# Reading an antibody interface on a thioredoxin-like fold

The target was a bacterial thioredoxin-like fold domain-containing protein: MKSVKVFGPGCKRCETTEKMVRDAAAKLGIDVAIEKVTDARSIAIAGVMSTPGLAVDGKLVHAGGLPDEARLEKWLTA

The starting binder was an antibody Fv: VH: QVQLVQSGAEVKKPGASVKVSCKASGYTSDVRLYHWVRQAPGQGLEWMGRIVITLGTTKYAPRLQDRVTMTRDTSTSTVYMELSSLRSEDTAVYYCARKGKPSWSDYKPLDYWGQGTTVTVSS VL: DVVMTQSPLSLPVTLGQPASISCKSSQSLQYNKDDTFLNWFQQRPGQSPRRLIYKASNRASGVPDRFSGSGSGTDFTLKISRVEAEDVGVYYCMQSFTEPLTFGQGTRLEIK

A model of the two together, with the target as the first chain:
Amino acid sequence: MKSVKVFGPGCKRCETTEKMVRDAAAKLGIDVAIEKVTDARSIAIAGVMSTPGLAVDGKLVHAGGLPDEARLEKWLTA
Amino acid sequence: QVQLVQSGAEVKKPGASVKVSCKASGYTSDVRLYHWVRQAPGQGLEWMGRIVITLGTTKYAPRLQDRVTMTRDTSTSTVYMELSSLRSEDTAVYYCARKGKPSWSDYKPLDYWGQGTTVTVSS
Amino acid sequence: DVVMTQSPLSLPVTLGQPASISCKSSQSLQYNKDDTFLNWFQQRPGQSPRRLIYKASNRASGVPDRFSGSGSGTDFTLKISRVEAEDVGVYYCMQSFTEPLTFGQGTRLEIK
């Protein structure tokens, strides 16, 4: 199982990022637990300079814009 | 419907290597992560590792990591498990397995299992 | 590695009677209230394993409703409400919380 946090105030790009994570997990055949972090203080503490942000197993791997699909697969299978 | 078809039974001498294949057919293009699990006679199940077929990246059980190699051939939808420096305790049925439909909500990594490949290691 | 411990290892049951199998993990398999990464498999004689339960309590497609799973955290139970002849085999719990994936030792169910 991979623990995934999606950081952002619930914008369209944040929703798209969450969908990309779900789609990648489905194709990879892995279990993911997804938490949406919308609290502005929590986003800032995580070091997310630009939303959407993405953390996998507690490590921030992406911030700002939509993630690259190939990198997302690598992060989910590290 | 997904089917996982494995290569046939093998008899090996101690110190040799064995390479088992697992060919996926049917609904294969969407699922990218394949597992190998073995079962010694009269014993339980042991997870050996898994491979991401798109990236070729692997993760192995620590107990086996020095002797196991997993590879794939994307053109034939086939994954391989090779175990080297065989010992008598490696005598087992070797299974490949994967999840069913590509859906994140299932959380079911080992839904479909191959028929198993018997590997016998004897002098 | 997460150690999975099953009991009993041998379970003789009278046809039509209930059966219960315990599984304990060396660490919590629960991520939140709804996500518990405990699985149950059945292996009939001479066959590959078959999934019965995922997320501790959800029956896989095609699994009879006489099979039920329960538990949370580290303590889990598989129950068969009325054992049938086709239920003979070995039952395994498995955690999918972290890699390596690990199985219990198995419980052999036999009709006495």

Binder residues are labelled heavy or light and numbered sequentially along each chain, not by an antibody scheme. All structures and outcomes here were computed, and none was tested experimentally.

The site spanned two target helices, around Lys27 and Glu73, the loop from Gly29 to Asp31, and the neighbouring strands and N-terminus. The heavy chain covered the helices and ran its CDR-H3 along the loop, while the light chain met target Met1, Ser3, Asp31 and Ala33. Each variant was made from, and compared with, the best design so far, called the incumbent.

## 1. Light Y31H

The binder was modified through light Y31H, and its predicted affinity held steady. Like tyrosine, histidine in this CDR-L1 position rested against target Met1 and Ala33 and hydrogen bonded to Ser3, although it no longer packed against that serine. Elsewhere, heavy Tyr107 traded a hydrogen bond to the target Val32 backbone for contact with Ile30. A smaller polar ring seemed adequate, but the starting design remained the incumbent.

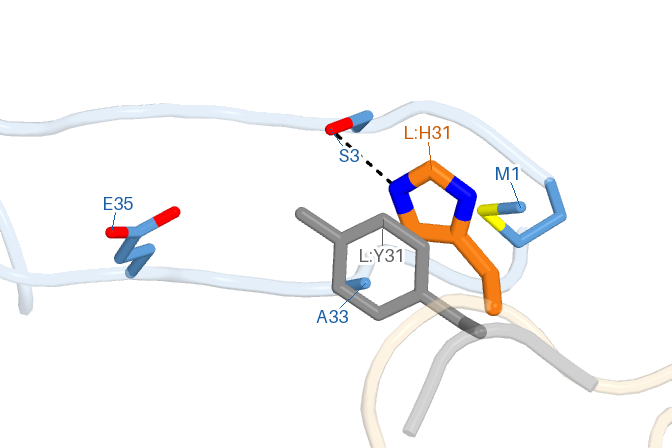
Light Y31H beside target Met1, Ser3, Ala33 and Glu35, with the old side chain gray, the new one orange and target residues blue. Dashes in these pictures mark polar contacts in a single prediction; the text goes by what most predictions agree on, which may be fewer bonds.

## 2. Heavy V52F

The computed effect of heavy V52F was a large drop in target engagement. Valine in CDR-H2 had sat against target Thr77, whereas the phenylalanine variant could not be placed with confidence. The ring probably needed more room than the end of this helix allowed, and valine stayed.

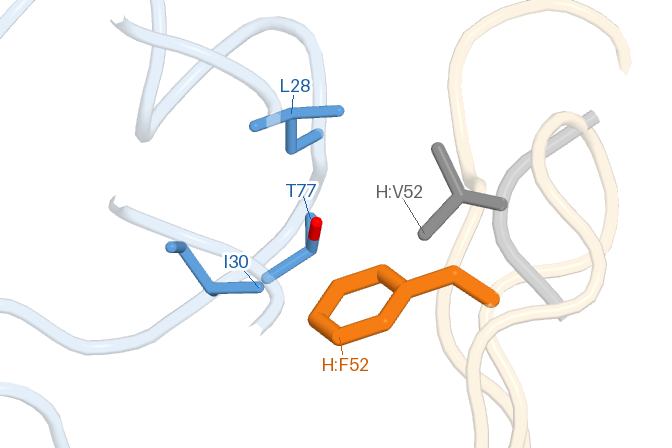
Heavy V52F near target Leu28, Ile30 and Thr77.

## 3. Heavy Y107T

With heavy Y107T, the modelled grip on the target tightened. Tyrosine had lain against target Asp31 and Val32, hydrogen bonding to the Val32 backbone. Threonine instead touched target Ala25 and formed a backbone-to-backbone hydrogen bond with Ile30, while heavy Lys99 gained a bond to the target Ala26 backbone. The smaller side chain may have let CDR-H3 settle closer to the target's main chain. This variant became the incumbent.

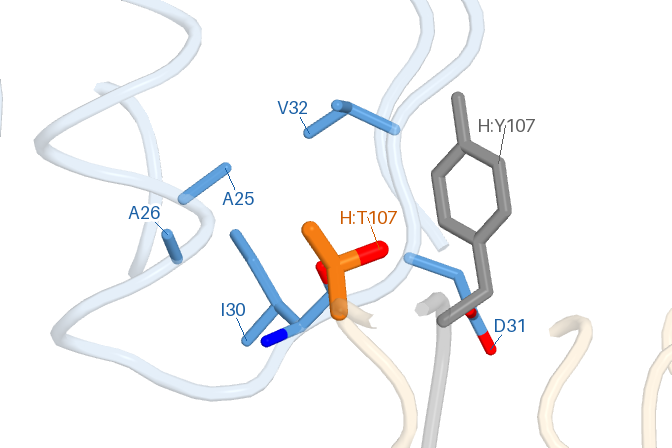
Heavy Y107T, with the binders superposed, near target Ala25, Ala26, Ile30, Asp31 and Val32.

## 4. Light F97Y

Per the model, binding after light F97Y moved neither up nor down. Either CDR-L3 residue leaned on target Met1 and made a main-chain hydrogen bond with it. The added hydroxyl found no evident partner, and the change was not kept.

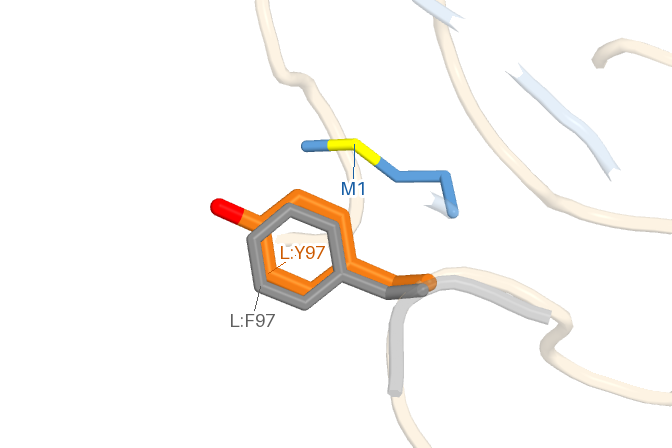
Light F97Y beside target Met1.

## 5. Heavy K99R

Heavy K99R left the binder's predicted potency about the same. Arginine reproduced lysine's role in CDR-H3, contacting target Ala26 and Gly29 and hydrogen bonding to the Ala26 backbone. Either long, positive side chain apparently served, so the incumbent stood.

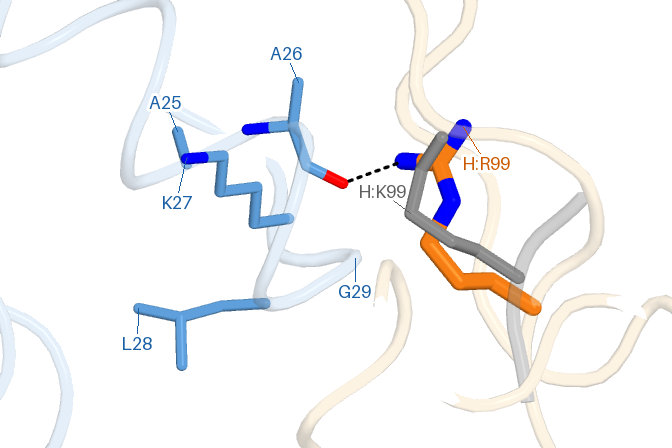
Heavy K99R alongside the target stretch from Ala25 to Gly29.

## 6. Light Y31P/D35V

With light Y31P/D35V in place, predicted binding fell sharply. Light Tyr31 had covered target Met1, Ser3 and Ala33, while light Asp35 only grazed Ala33. No reliable bound structure emerged for the variant, which was dropped. Proline removed an aromatic surface and may have distorted CDR-L1, but the effects of the two changes could not be separated.

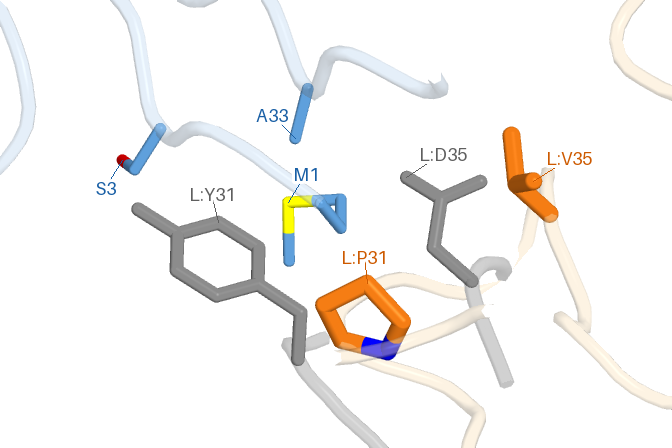
Light Y31P/D35V near target Met1, Ser3 and Ala33.

## 7. Heavy R32K/K99N

The binder was altered through heavy R32K/K99N, and its computed affinity fell steeply. Heavy Arg32 in CDR-H1 had formed salt bridges with target Glu69 and Glu73 and a main-chain bond with Lys27, despite that lysine's like charge. Heavy Lys99 had reached target Ala26 and Gly29.

The variant's placement was too uncertain to read new contacts. Lysine lacks arginine's broad hydrogen-bonding head, and asparagine lacks lysine's reach and charge, so either change could have contributed. Neither was kept.

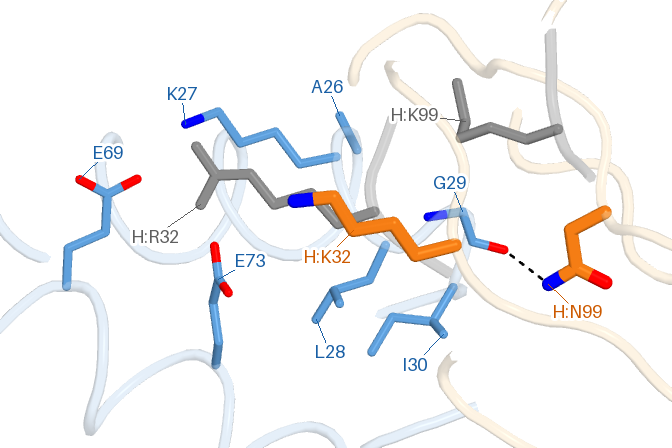
Heavy R32K/K99N near target Ala26, Lys27, Gly29, Glu69 and Glu73.

## 8. Heavy W104Y

Under heavy W104Y, predicted target engagement was comparable to the incumbent's. Tryptophan in CDR-H3 had spread across target Lys19, Arg22 and Asp23, hydrogen bonding to the aspartate. Tyrosine kept only the packing against Asp23, and light Ser96 lost its bond to target Asp31. The thinner contacts did not explain the level result. Tryptophan was retained.

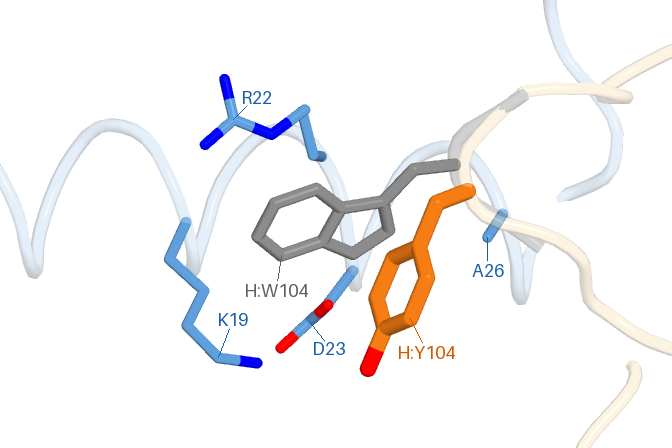
Heavy W104Y beside target Lys19, Arg22, Asp23 and Ala26.

## 9. Heavy L33Y

The modelled grip of the heavy L33Y variant loosened greatly. Leucine in CDR-H1 had made a hydrophobic contact with target Leu28, and with tyrosine there was no trustworthy arrangement of the complex. A longer, rigid side chain with a polar tip likely fitted this nonpolar spot poorly. Leucine stayed.

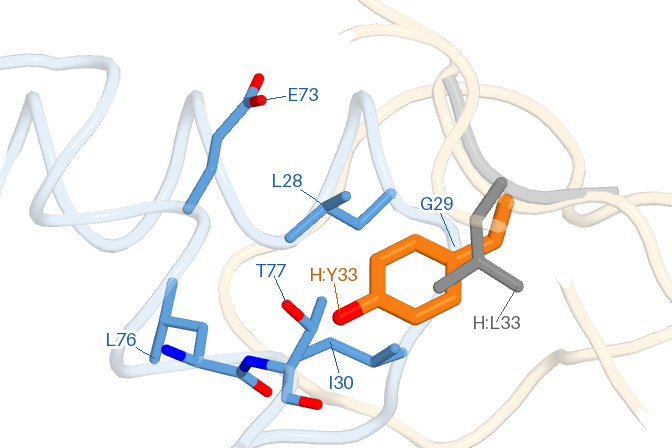
Heavy L33Y, with the binders superposed, near target Leu28, Ile30, Glu73, Leu76 and Thr77.

## 10. Heavy K108S/light S96T

Per the model, binding after heavy K108S/light S96T moved far upward. Heavy Lys108 had merely brushed target Gly29 and Asp31, whereas serine hydrogen bonded to Asp31. Light Thr96 preserved its predecessor's main-chain bond with target Met1 and its hydrogen bond to Asp31. The gain came even though heavy Arg50 stopped packing against target Thr77 and heavy Lys99 lost its bond to the target Ala26 backbone.

Short hydroxyl side chains from both chains plausibly suited the Asp31 carboxylate, although neither change was tested alone. The pair was carried forward in the new incumbent.

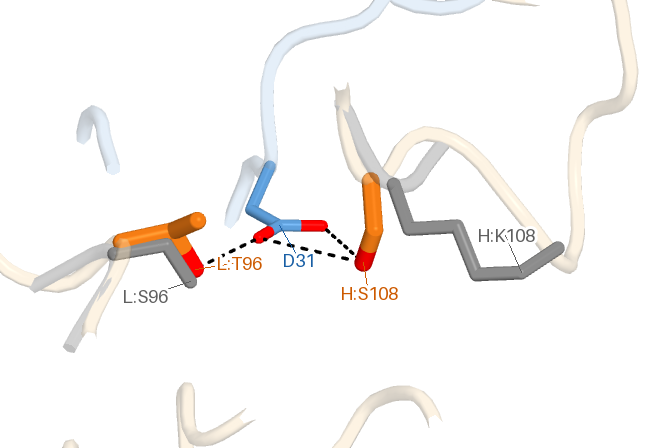
Heavy K108S/light S96T around target Asp31.

## 11. Heavy T107S

Heavy T107S rendered the binder less potent in the prediction. Serine preserved threonine's hydrogen bonds to the target Ile30 backbone and to Asp31, but lost the contact with Ala25. Threonine's extra methyl group probably filled a small space against the helix without tyrosine's bulk. The incumbent held.

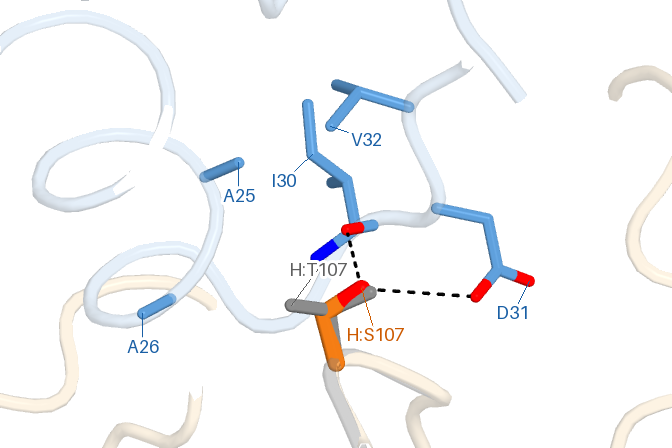
Heavy T107S near target Ala25, Ala26, Ile30, Asp31 and Val32.

## 12. Heavy S108N

With heavy S108N in place, computed binding fell. Serine's hydrogen bond to target Asp31 disappeared, and asparagine made no lasting contact of its own. Next door, heavy Thr107 lost its bonds to the target Ile30 backbone. Polarity alone seemed insufficient, perhaps because the longer amide unsettled the loop, and serine was retained.

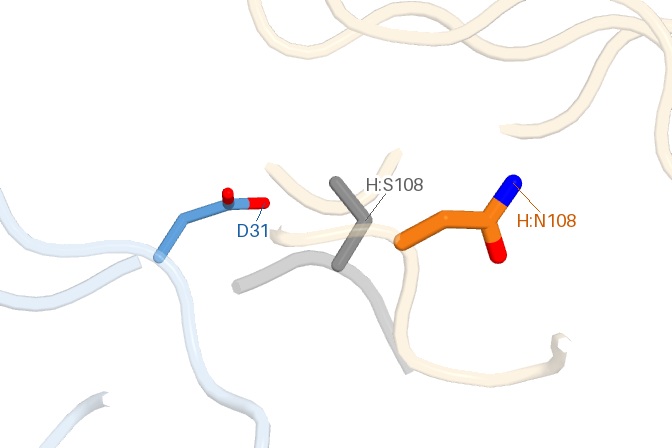
Heavy S108N beside target Asp31.

## 13. Heavy W104Y/T107S

The binder was modified through heavy W104Y/T107S, and its expected affinity declined. Heavy Tyr104 still touched target Arg22 but lacked tryptophan's contact with Lys19 and bond to Asp23. Heavy Ser107 bonded to and rested against target Asp31, giving up threonine's interactions with Ala25 and Ile30.

T107S had been costly alone and W104Y neutral in an earlier incumbent, so the serine may have been enough to explain the decline. Neither change went forward.

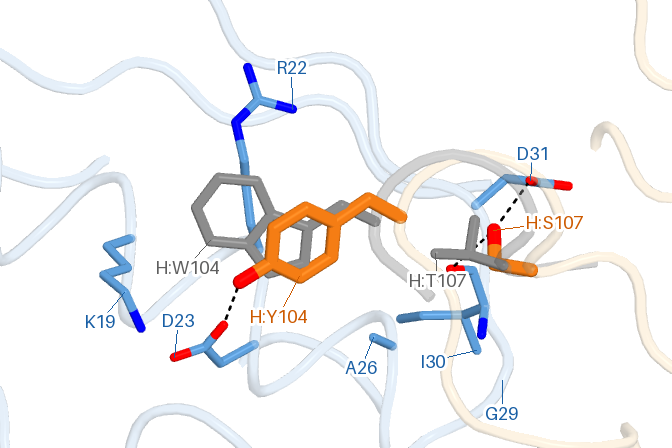
Heavy W104Y/T107S near target Lys19, Arg22, Asp23, Ile30 and Asp31.

## 14. Heavy S108L

The predicted effect of heavy S108L was reduced target engagement. Leucine could not replace serine's hydrogen bond to target Asp31 and found no stable partner, while heavy Thr107 again lost its bonds to the target Ile30 backbone. Polar and nonpolar replacements had now behaved alike, suggesting a need for both small size and a well-placed hydroxyl. Serine stayed.

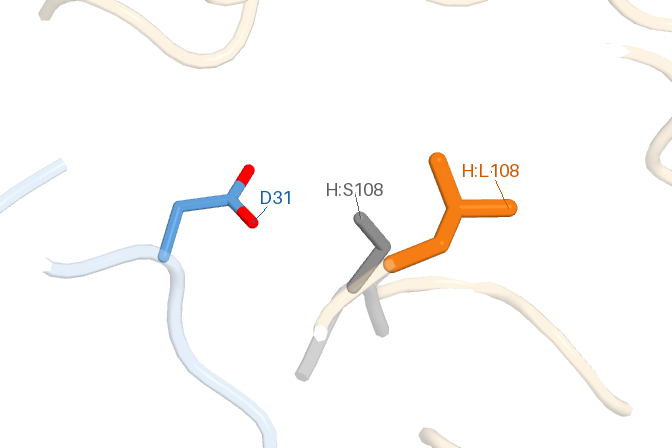
Heavy S108L beside target Asp31.

## 15. Heavy R32L/P109Q

The computed grip of the heavy R32L/P109Q variant loosened drastically. Heavy Leu32 kept the main-chain bond with target Lys27 and lay against Lys27 and Leu28, but arginine's salt bridges to Glu69 and Glu73 were gone. Heavy Gln109 contacted target Gly29 and Ile30, where proline had only skimmed Gly29. Meanwhile, heavy Asp30 lost its packing and salt bridge with target Lys27, and heavy Thr107 its main-chain bond with target Ile30.

The new packing apparently could not repay the lost polar interactions, though neither change could be blamed alone. The incumbent stood.

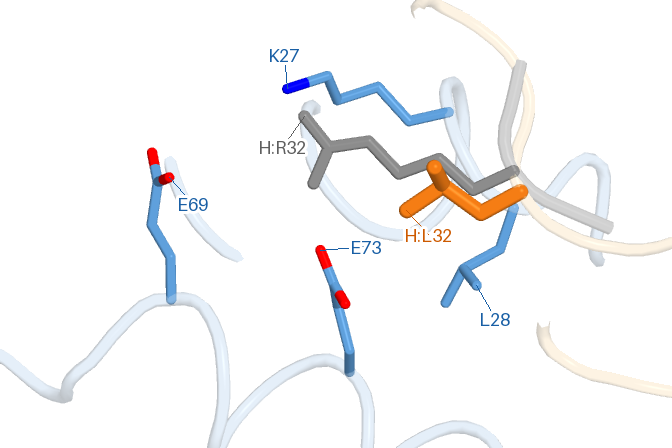
Heavy R32L near target Lys27, Leu28, Glu69 and Glu73.

## 16. Light D35L

Per the model, binding after light D35L moved upward. Aspartate had made only glancing contact with target Val32, whereas leucine settled against Ala33. Nearby, light Tyr31 gained hydrogen bonds to target Ser3 and Glu35, although heavy Thr107 lost its bond to target Asp31. A hydrophobic side chain likely suited the alanine on this strand better than a carboxylate did, and may have helped position the tyrosine. The change was kept.

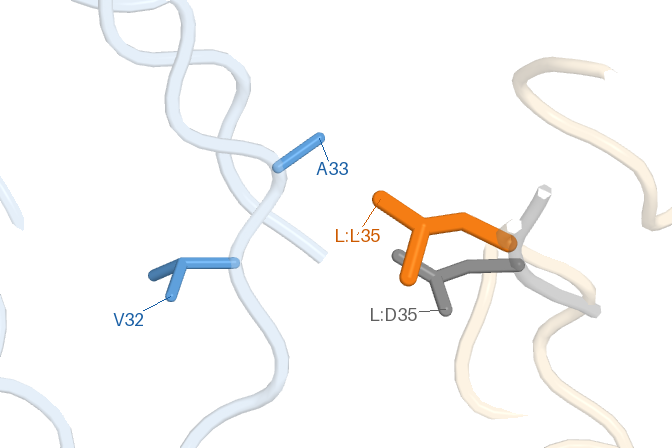
Light D35L beside target Val32 and Ala33.

## What this target wants from a binder

Variant 16 was the best overall, with far stronger predicted binding than the start and a confidently modelled interface. It carried heavy Y107T/K108S and light D35L/S96T.

Its sequence was: VH: QVQLVQSGAEVKKPGASVKVSCKASGYTSDVRLYHWVRQAPGQGLEWMGRIVITLGTTKYAPRLQDRVTMTRDTSTSTVYMELSSLRSEDTAVYYCARKGKPSWSDTSPLDYWGQGTTVTVSS VL: DVVMTQSPLSLPVTLGQPASISCKSSQSLQYNKDLTFLNWFQQRPGQSPRRLIYKASNRASGVPDRFSGSGSGTDFTLKISRVEAEDVGVYYCMQTFTEPLTFGQGTRLEIK

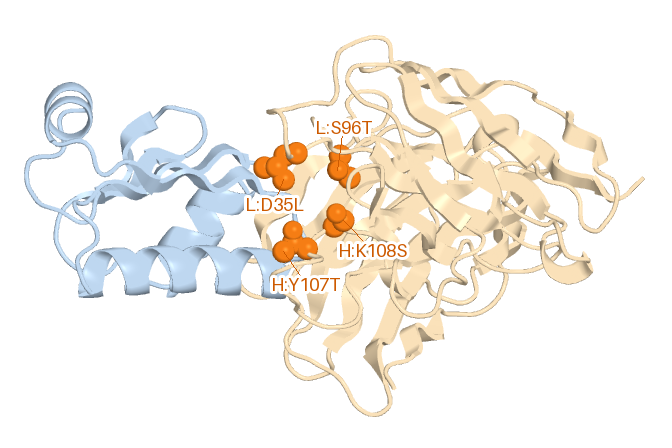
The whole final complex, with the target pale blue, the binder pale orange and the side chains of heavy Y107T/K108S and light D35L/S96T as orange spheres.

Along the target's Gly29 to Asp31 loop, the predictions favored small hydroxyl side chains. Heavy Thr107 combined bonds to the target Ile30 backbone with packing against Ala25, while heavy Ser108 and light Thr96, introduced together, hydrogen bonded to target Asp31.

On the helices, the favored designs kept heavy Arg32 opposite target Glu69 and Glu73, and heavy Asp30 opposite target Lys27. The aliphatic heavy Leu33 and Val52 met target Leu28 and Thr77 respectively. Over the target's N-terminus and strands, the predictions favored a hydrogen-bonding ring at light 31, an aromatic at light 97 and leucine over aspartate at light 35.

Conservative swaps at light 31 and 97 and heavy 99 and 104 were tolerated without predicted gain. The predictions argued against large rings at heavy 33, 52 and 107, against trimming heavy Thr107 to serine, and against enlarging heavy Ser108. They also suggested caution about replacing heavy Arg32 or putting proline at light 31, although that evidence came only from paired changes.